The target was a bacterial RusA family crossover junction endodeoxyribonuclease.

Target sequence: MTRIYTKPKTFGGSTKEGSPYWTFKKDIKEAFKNHKKLNSEFGIKIKLFLDKSRVGKNRNDLDNFLKPIIDALNEISVIEEHKMKSIKIERILVDNTKNEGVDVTFL

Starting nanobody, numbered sequentially: QVQLVESGGGSVQAGGSLRLSCAASGSIDSFNVLAWFRQAPGKGREGVAVIFGDEKYYDAVKGRFTISQDNAKNTLYLQMNSLKPEDTAMYYCAAGKAGKYIEEDNIYNEMQYWGQGTQVTVSS

The predicted pose of the binder on its target:
Amino acid sequence: MTRIYTKPKTFGGSTKEGSPYWTFKKDIKEAFKNHKKLNSEFGIKIKLFLDKSRVGKNRNDLDNFLKPIIDALNEISVIEEHKMKSIKIERILVDNTKNEGVDVTFL
Amino acid sequence: QVQLVESGGGSVQAGGSLRLSCAASGSIDSFNVLAWFRQAPGKGREGVAVIFGDEKYYDAVKGRFTISQDNAKNTLYLQMNSLKPEDTAMYYCAAGKAGKYIEEDNIYNEMQYWGQGTQVTVSS
């Protein structure tokens, strides 16, 4: 299990270098840059820690966080997306923004 | 520089309870990893419970121990219930600032400050 402390971001209109979305993906890549390549089918478990103020109707929907995480891991060749057998993603509400982040576990 | 001081250790019969406290000289809210470790005689130091966003318990203590923090009192706690002789150890409070990420296997190496320890002895 790896915890990334960067506040999770969905695509919000910019993927440009330095944007919040780009920075979230970059920090995932940095956390896994020396990680062993998964050579066979794998599952992934994601815990998504969001401040309760960020969640609402049509706002930061859980599935929107999958793309930046999976793309980041695929871009550095830690995973091959077509070999992904299962996904589990859970949202955990936190009451302090310093506790935001994402846990990534391969199954 | 932060100093950590444990208290609340002692001797107790199996099945009993103890509450450990860890007073910090600086703000514990400034750390993103807070932990209790323990070391039994002749063994390495092992993890007990960690706060690193949410609470994590190592398998030996799941369901029996509770880690918590009180930022106003600048104190970390370990509530230990249903104590067993196997829980006999020196218990250490620890705190650290991990960078942008932490691996579960590397929590020990991210600790920057350690307390002196408090002895817990559980009699059968």

All structures and changes in binding described here were computed, not measured.

The first variant was N32G/G53Y. In the binder's CDR1, N32 lay against target Y5 and made a backbone hydrogen bond to it, while G53 in CDR2 grazed target R3 and N99. The pair came out far behind the starting design in the prediction. It could not be placed reliably on the target, so lost contact at 32 and added bulk at 53 were both possible causes.

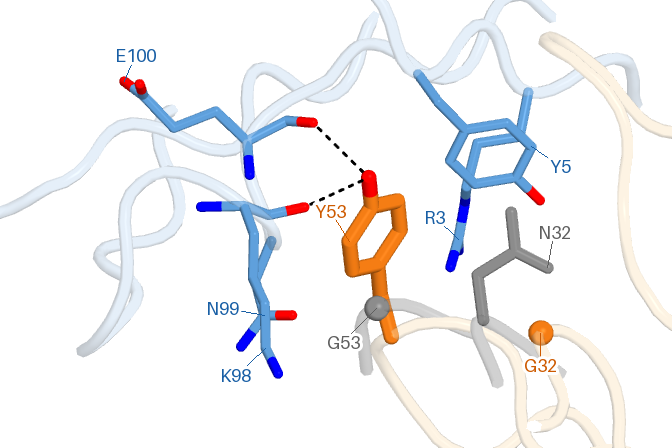
N32G/G53Y near target R3, Y5, K98 and N99, with old side chains in gray, new ones in orange and target residues in blue. Throughout, dashed lines are the polar contacts of just the one model drawn; the description keeps to bonds found in a majority of the models.

G53I changed only the glycine beside target R3 and N99. This swap was expected to reduce affinity. Its pose was uncertain, but a branched side chain may have been too bulky there, or may have restricted the loop.

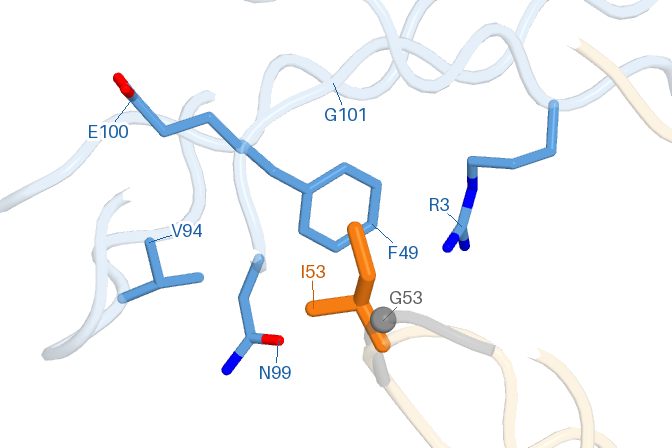
G53I with target R3, F49, V94 and N99.

D29Y/Y101F altered the CDR1 aspartate that formed a salt bridge with target K98 and the CDR3 tyrosine that rested on target I4 and A31. Together the swaps were expected to hurt considerably. With no dependable pose, the loss of the charge could not be separated from that of the hydroxyl.

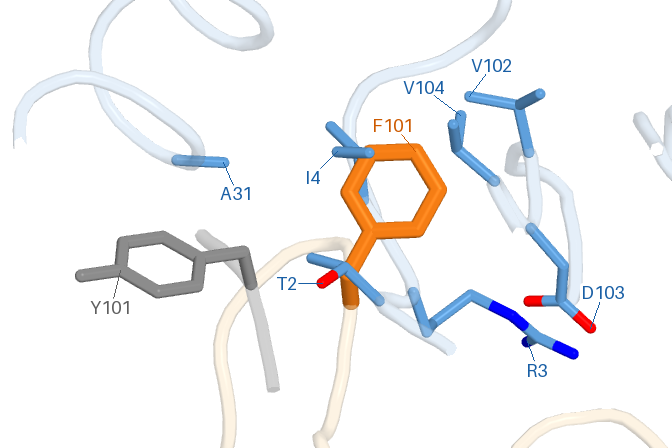
Y101F laid onto the earlier design's pose, near target I4 and A31.

G53S put a small polar side chain where the binder's glycine brushed target R3 and N99. Predicted affinity was essentially unchanged, and the swap was not kept. The serine hydrogen-bonded to target R3 and the N99 backbone and touched F49 and N99, while binder F52 gained contact with R3. Serine apparently fitted, but its new bonds may only have repaid the cost of removing water from polar groups.

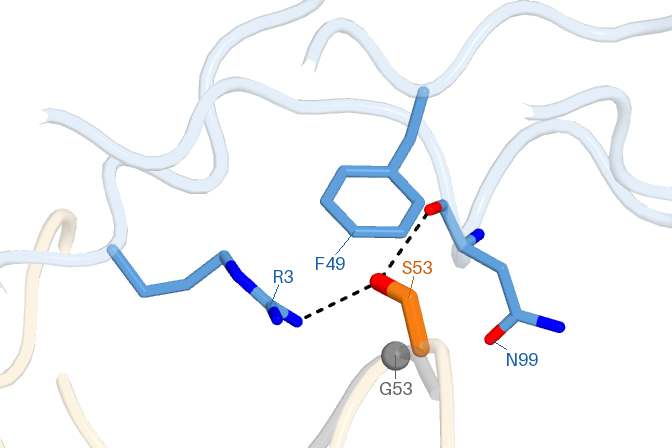
G53S with target R3, F49 and N99.

In F52E/E103K, the replaced binder residues were CDR2 F52, which touched target M1 and made a backbone hydrogen bond to R3, and CDR3 E103, which lay against target T2. The variant came out behind in the prediction. No reliable pose emerged, although charge in place of a nonpolar contact at 52 was one plausible liability.

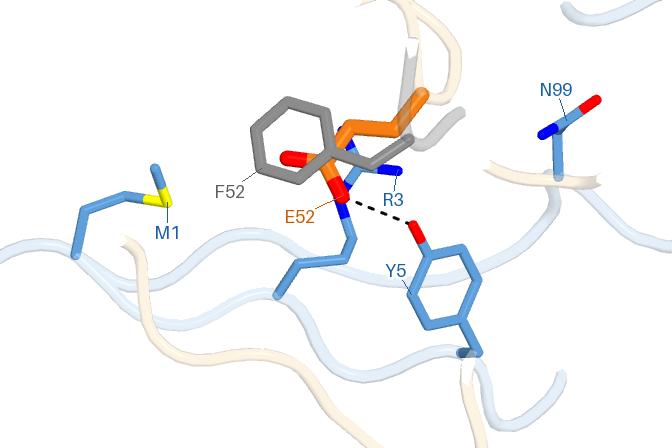
F52E with target M1, R3, Y5 and N99.

F52E/Y101T removed the binder's aromatic rings from target M1 and from target I4 and A31, respectively. It was expected to reduce affinity sharply. The binding geometry was again unresolved. Both swaps gave up nonpolar surface, which may explain the result, but neither was tested alone.

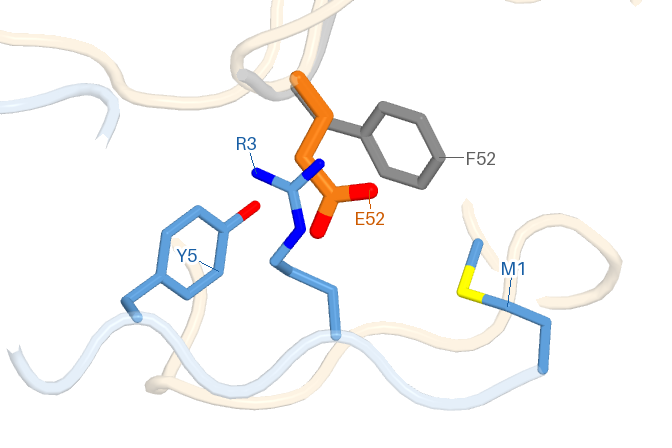
F52E laid onto the earlier design's pose, beside target M1, R3 and Y5.

F52I/E103I placed isoleucines at the binder positions touching target M1 and T2. The pair came out far ahead in the prediction and became the best design so far. Binder I52 contacted target M1 and R3 and made backbone hydrogen bonds to R3 and Y5, whereas I103 only skimmed target M1, T2 and A31. Binder K56 also gained a salt bridge with target D103. A smaller hydrophobic residue at 52 may have seated CDR2 better, and removing the charge at 103 may also have contributed.

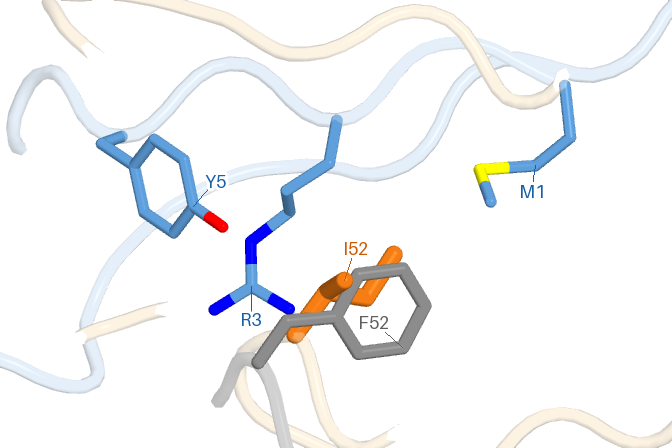
F52I with target M1, R3 and Y5.

I102V shortened a CDR3 residue that paired backbone to backbone with target R3 and lay against R3 and Y5. It came out about level in the prediction, and isoleucine stayed. Valine preserved all these contacts, suggesting that the extra carbon added little.

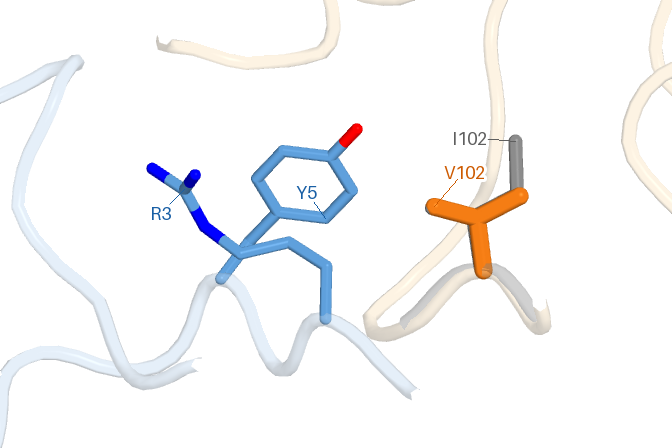
I102V with target R3 and Y5.

D54F/K100I replaced two charged binder residues. D54 in CDR2 formed salt bridges with target R3 and K47, touched F49 and sat near the like-charged D103. K100 in CDR3 paired with the backbone of target Y5 and leaned on D27. The variant was expected to hurt badly. It had no trustworthy pose, though hydrophobic side chains may have been poor matches for such charged surroundings.

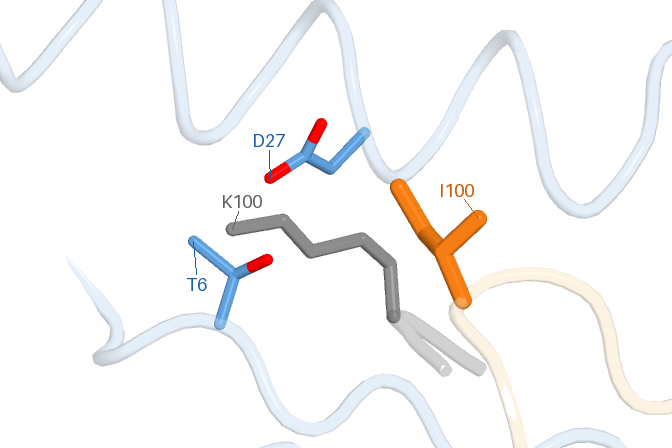
K100I laid onto the earlier design's pose, near target T6 and D27.

E104Y changed the CDR3 residue that rested on target M1 and hydrogen-bonded to it through both backbones. The swap was expected to enhance affinity and was carried forward. Tyrosine made the same contacts, so these did not explain the gain. An uncharged, more hydrophobic side chain may simply have suited the methionine better.

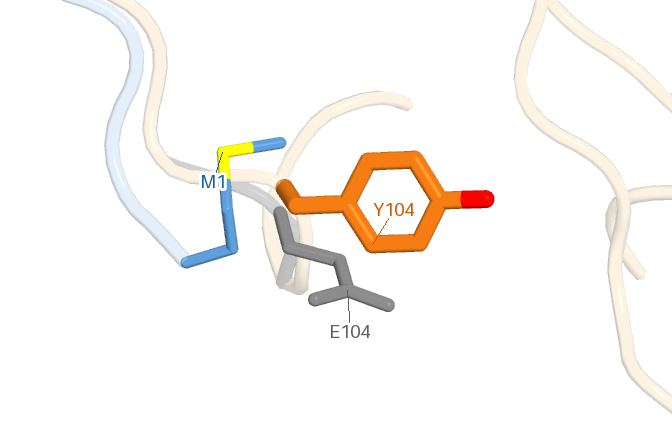
E104Y with target M1.

G53D introduced an acid at the binder glycine that lightly touched target R3 and N99. It fell far behind the best design so far in the prediction. Despite the nearby arginine, no convincing pose was found. Given the serine and isoleucine results, the position seemed to accept only very small side chains.

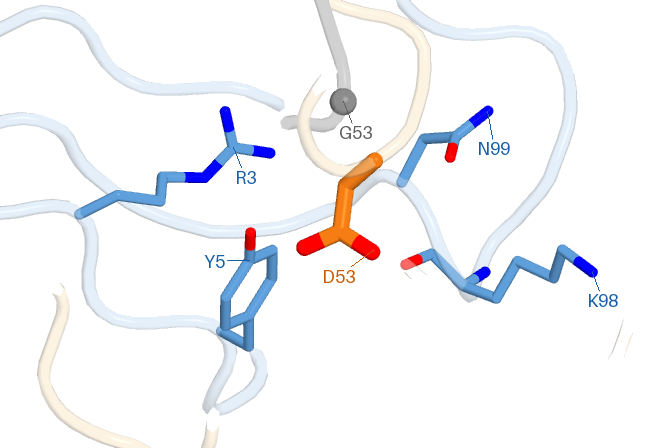
G53D laid onto the earlier design's pose, near target R3, Y5, K98 and N99.

Y104I exchanged the binder's ring on target M1 for a branched aliphatic group. It was expected neither to help nor to hurt, and tyrosine was retained. The backbone bond and the contact with M1 persisted, although binder I102 lost its side contact with target R3. Position 104 thus appeared not to require an aromatic residue.

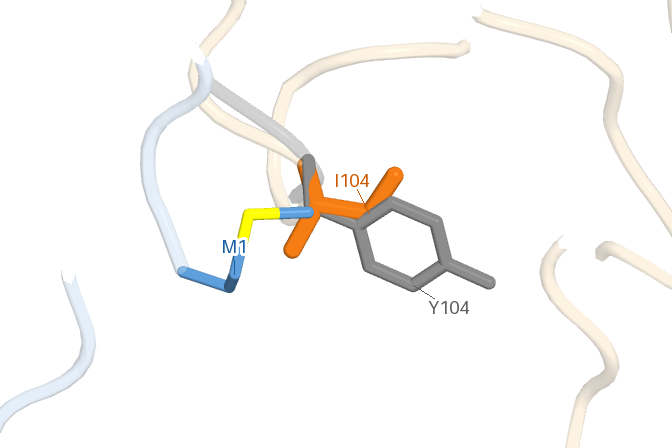
Y104I with target M1.

G53T/Y101L altered the binder glycine near target R3 and N99 and the tyrosine that now covered target I4, E30 and A31. A large reduction in affinity was expected. The pose was too uncertain to interpret, but threonine branches like the isoleucine tried at 53, and leucine lacks tyrosine's flat face.

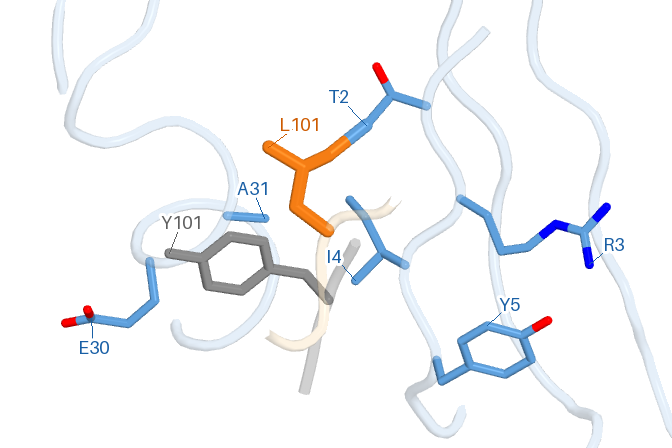
Y101L with target I4, E30 and A31.

I52W/D54L changed two CDR2 residues. I52 made backbone hydrogen bonds to target R3 and Y5, while D54 formed a salt bridge with R3, touched F49 and lay near D103. The prediction put this variant far behind. Tryptophan lay against target R3 and Y5 without those hydrogen bonds, and leucine kept only the F49 contact. In CDR1, N32 lost its hold on target Y5 and D29 lost a backbone bond to target K98, suggesting that the added bulk displaced the neighboring loop.

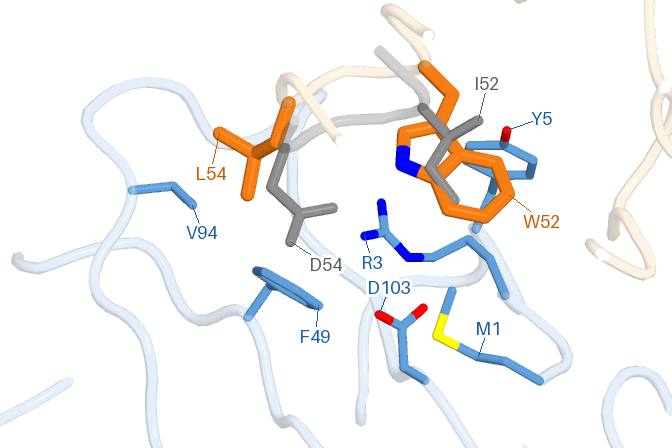
I52W/D54L with target M1, R3, Y5, F49 and D103.

K100V replaced the binder lysine that paired with the backbone of target Y5 and, in this design, both touched D27 and formed a salt bridge with it. This swap alone was expected to hurt severely. Valine kept the backbone bond and the D27 contact but could not form the bridge, and binder N32 lost its hydrogen bond to target Y5. Lysine's charge and unbranched shape may both have mattered, consistent with the earlier variant containing K100I.

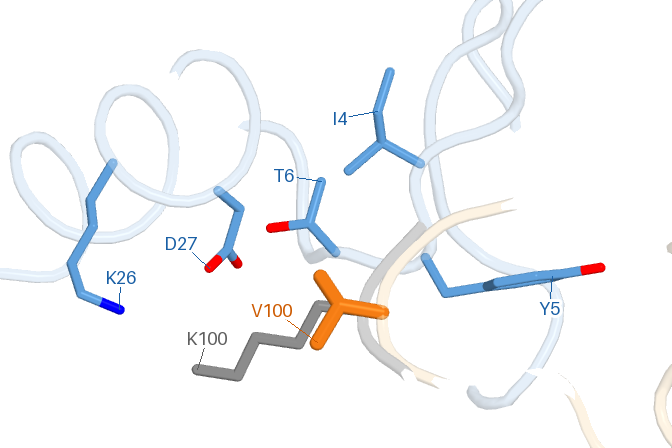
K100V with target Y5, K26 and D27.

D54G/D105E removed the binder aspartate that bridged to target R3, touched F49 and sat near D103, and lengthened a CDR3 aspartate that had no steady target contact. The pair was expected to help and became the best design so far. Binder G54 only grazed target N99, while E105 hydrogen-bonded to the backbone of target M1.

The rest of CDR2 rearranged its contacts. Binder I52 traded its hydrogen bond to target Y5 for close packing, E55 met target F49, and Y57 met target M1. Binder K56 left M1 and was no longer close to the like-charged target K47. Reduced repulsion and the longer reach at 105 may have outweighed the lost salt bridge, although neither swap was isolated.

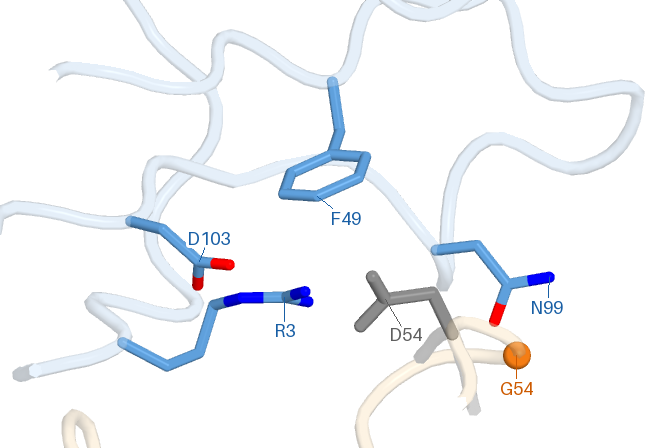
D54G with target R3, F49, N99 and D103.

Y101I/I103V shrank the binder residue covering target I4, E30 and A31 and the one skimming target M1, T2 and A31. It was expected to reduce affinity greatly. Binder I101 no longer reached target I4, and V103 no longer reached A31. Binder K100 regained its salt bridge with target D27, but D29 lost its bridge with target K98 and N32 its hydrogen bond to target Y5. Poorer filling between the target's strand and helix may have unsettled the interface.

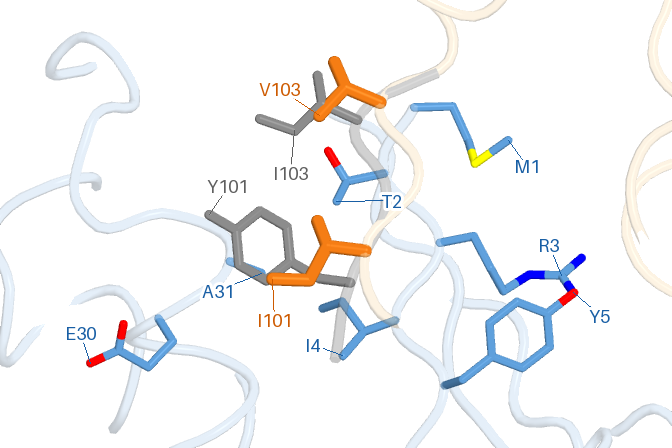
Y101I/I103V with target M1, T2, I4, E30 and A31.

G99I/Y104E enlarged a CDR3 glycine that brushed target Y5 and restored glutamate at the binder position resting on target M1. The variant came out far behind in the prediction. Both positions kept their contacts, and binder G53 gained a backbone bond to target Y5. However, binder K100 and I102 stopped packing against target D27 and R3, respectively, and E105 lost its bond to M1. The reversion probably surrendered the earlier gain at 104, and isoleucine may also have distorted CDR3.

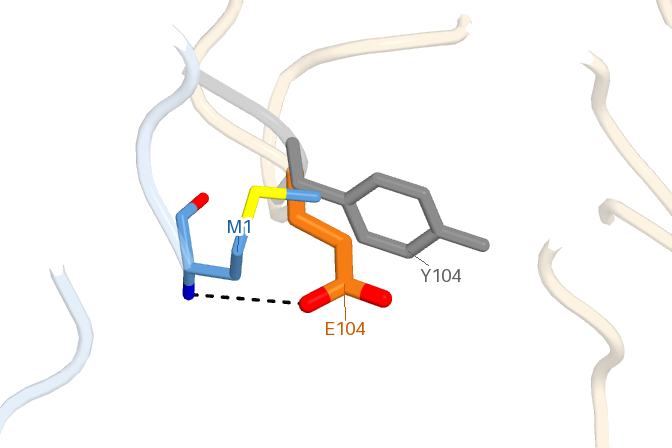
Y104E with target M1.

The best design overall carried F52I/D54G/E103I/E104Y/D105E. It came out far ahead of the starting nanobody in the prediction, with a confidently modelled interface.

Final sequence: QVQLVESGGGSVQAGGSLRLSCAASGSIDSFNVLAWFRQAPGKGREGVAVIIGGEKYYDAVKGRFTISQDNAKNTLYLQMNSLKPEDTAMYYCAAGKAGKYIIYENIYNEMQYWGQGTQVTVSS

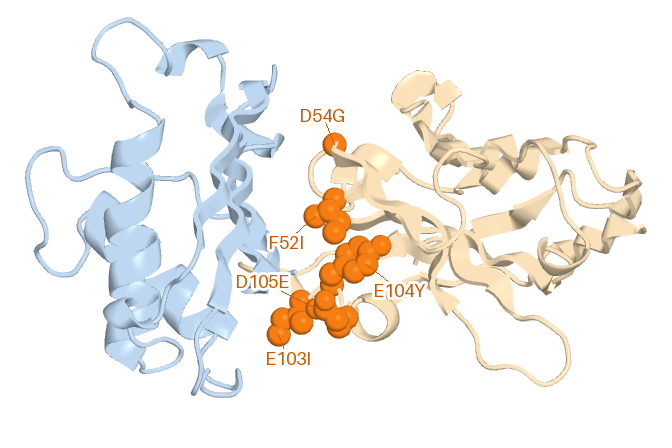
The final complex, with the target in pale blue, the binder in pale orange and side chains that differ from the start as orange spheres.

The predictions favored a binder that followed the target's N-terminal segment, with CDR3 positions 100, 102 and 104 pairing with the backbones of target Y5, R3 and M1. Their preferred side chains were lysine at 100 beside target D27, isoleucine or valine at 102, and tyrosine or isoleucine rather than glutamate at 104. Binder Y101 covered target I4, E30 and A31, and every variant replacing it fell far behind, though always alongside another swap. Isoleucine at binder 103 and glutamate at 105 each belonged to a favored pair.

In CDR2, the predictions favored isoleucine at 52 against target R3 and Y5, glycine or serine at 53, and glycine at 54, with binder E55 on target F49 and Y57 contacting target M1, R3 and D103. CDR1 contributed D29 opposite target K98 and N32 against target Y5. The clearest changes to avoid were isoleucine or aspartate at binder 53 and valine at 100. Glutamate or tryptophan at 52, large hydrophobic residues at 54 and isoleucine at 99 were also disfavored, but only on the evidence of paired swaps.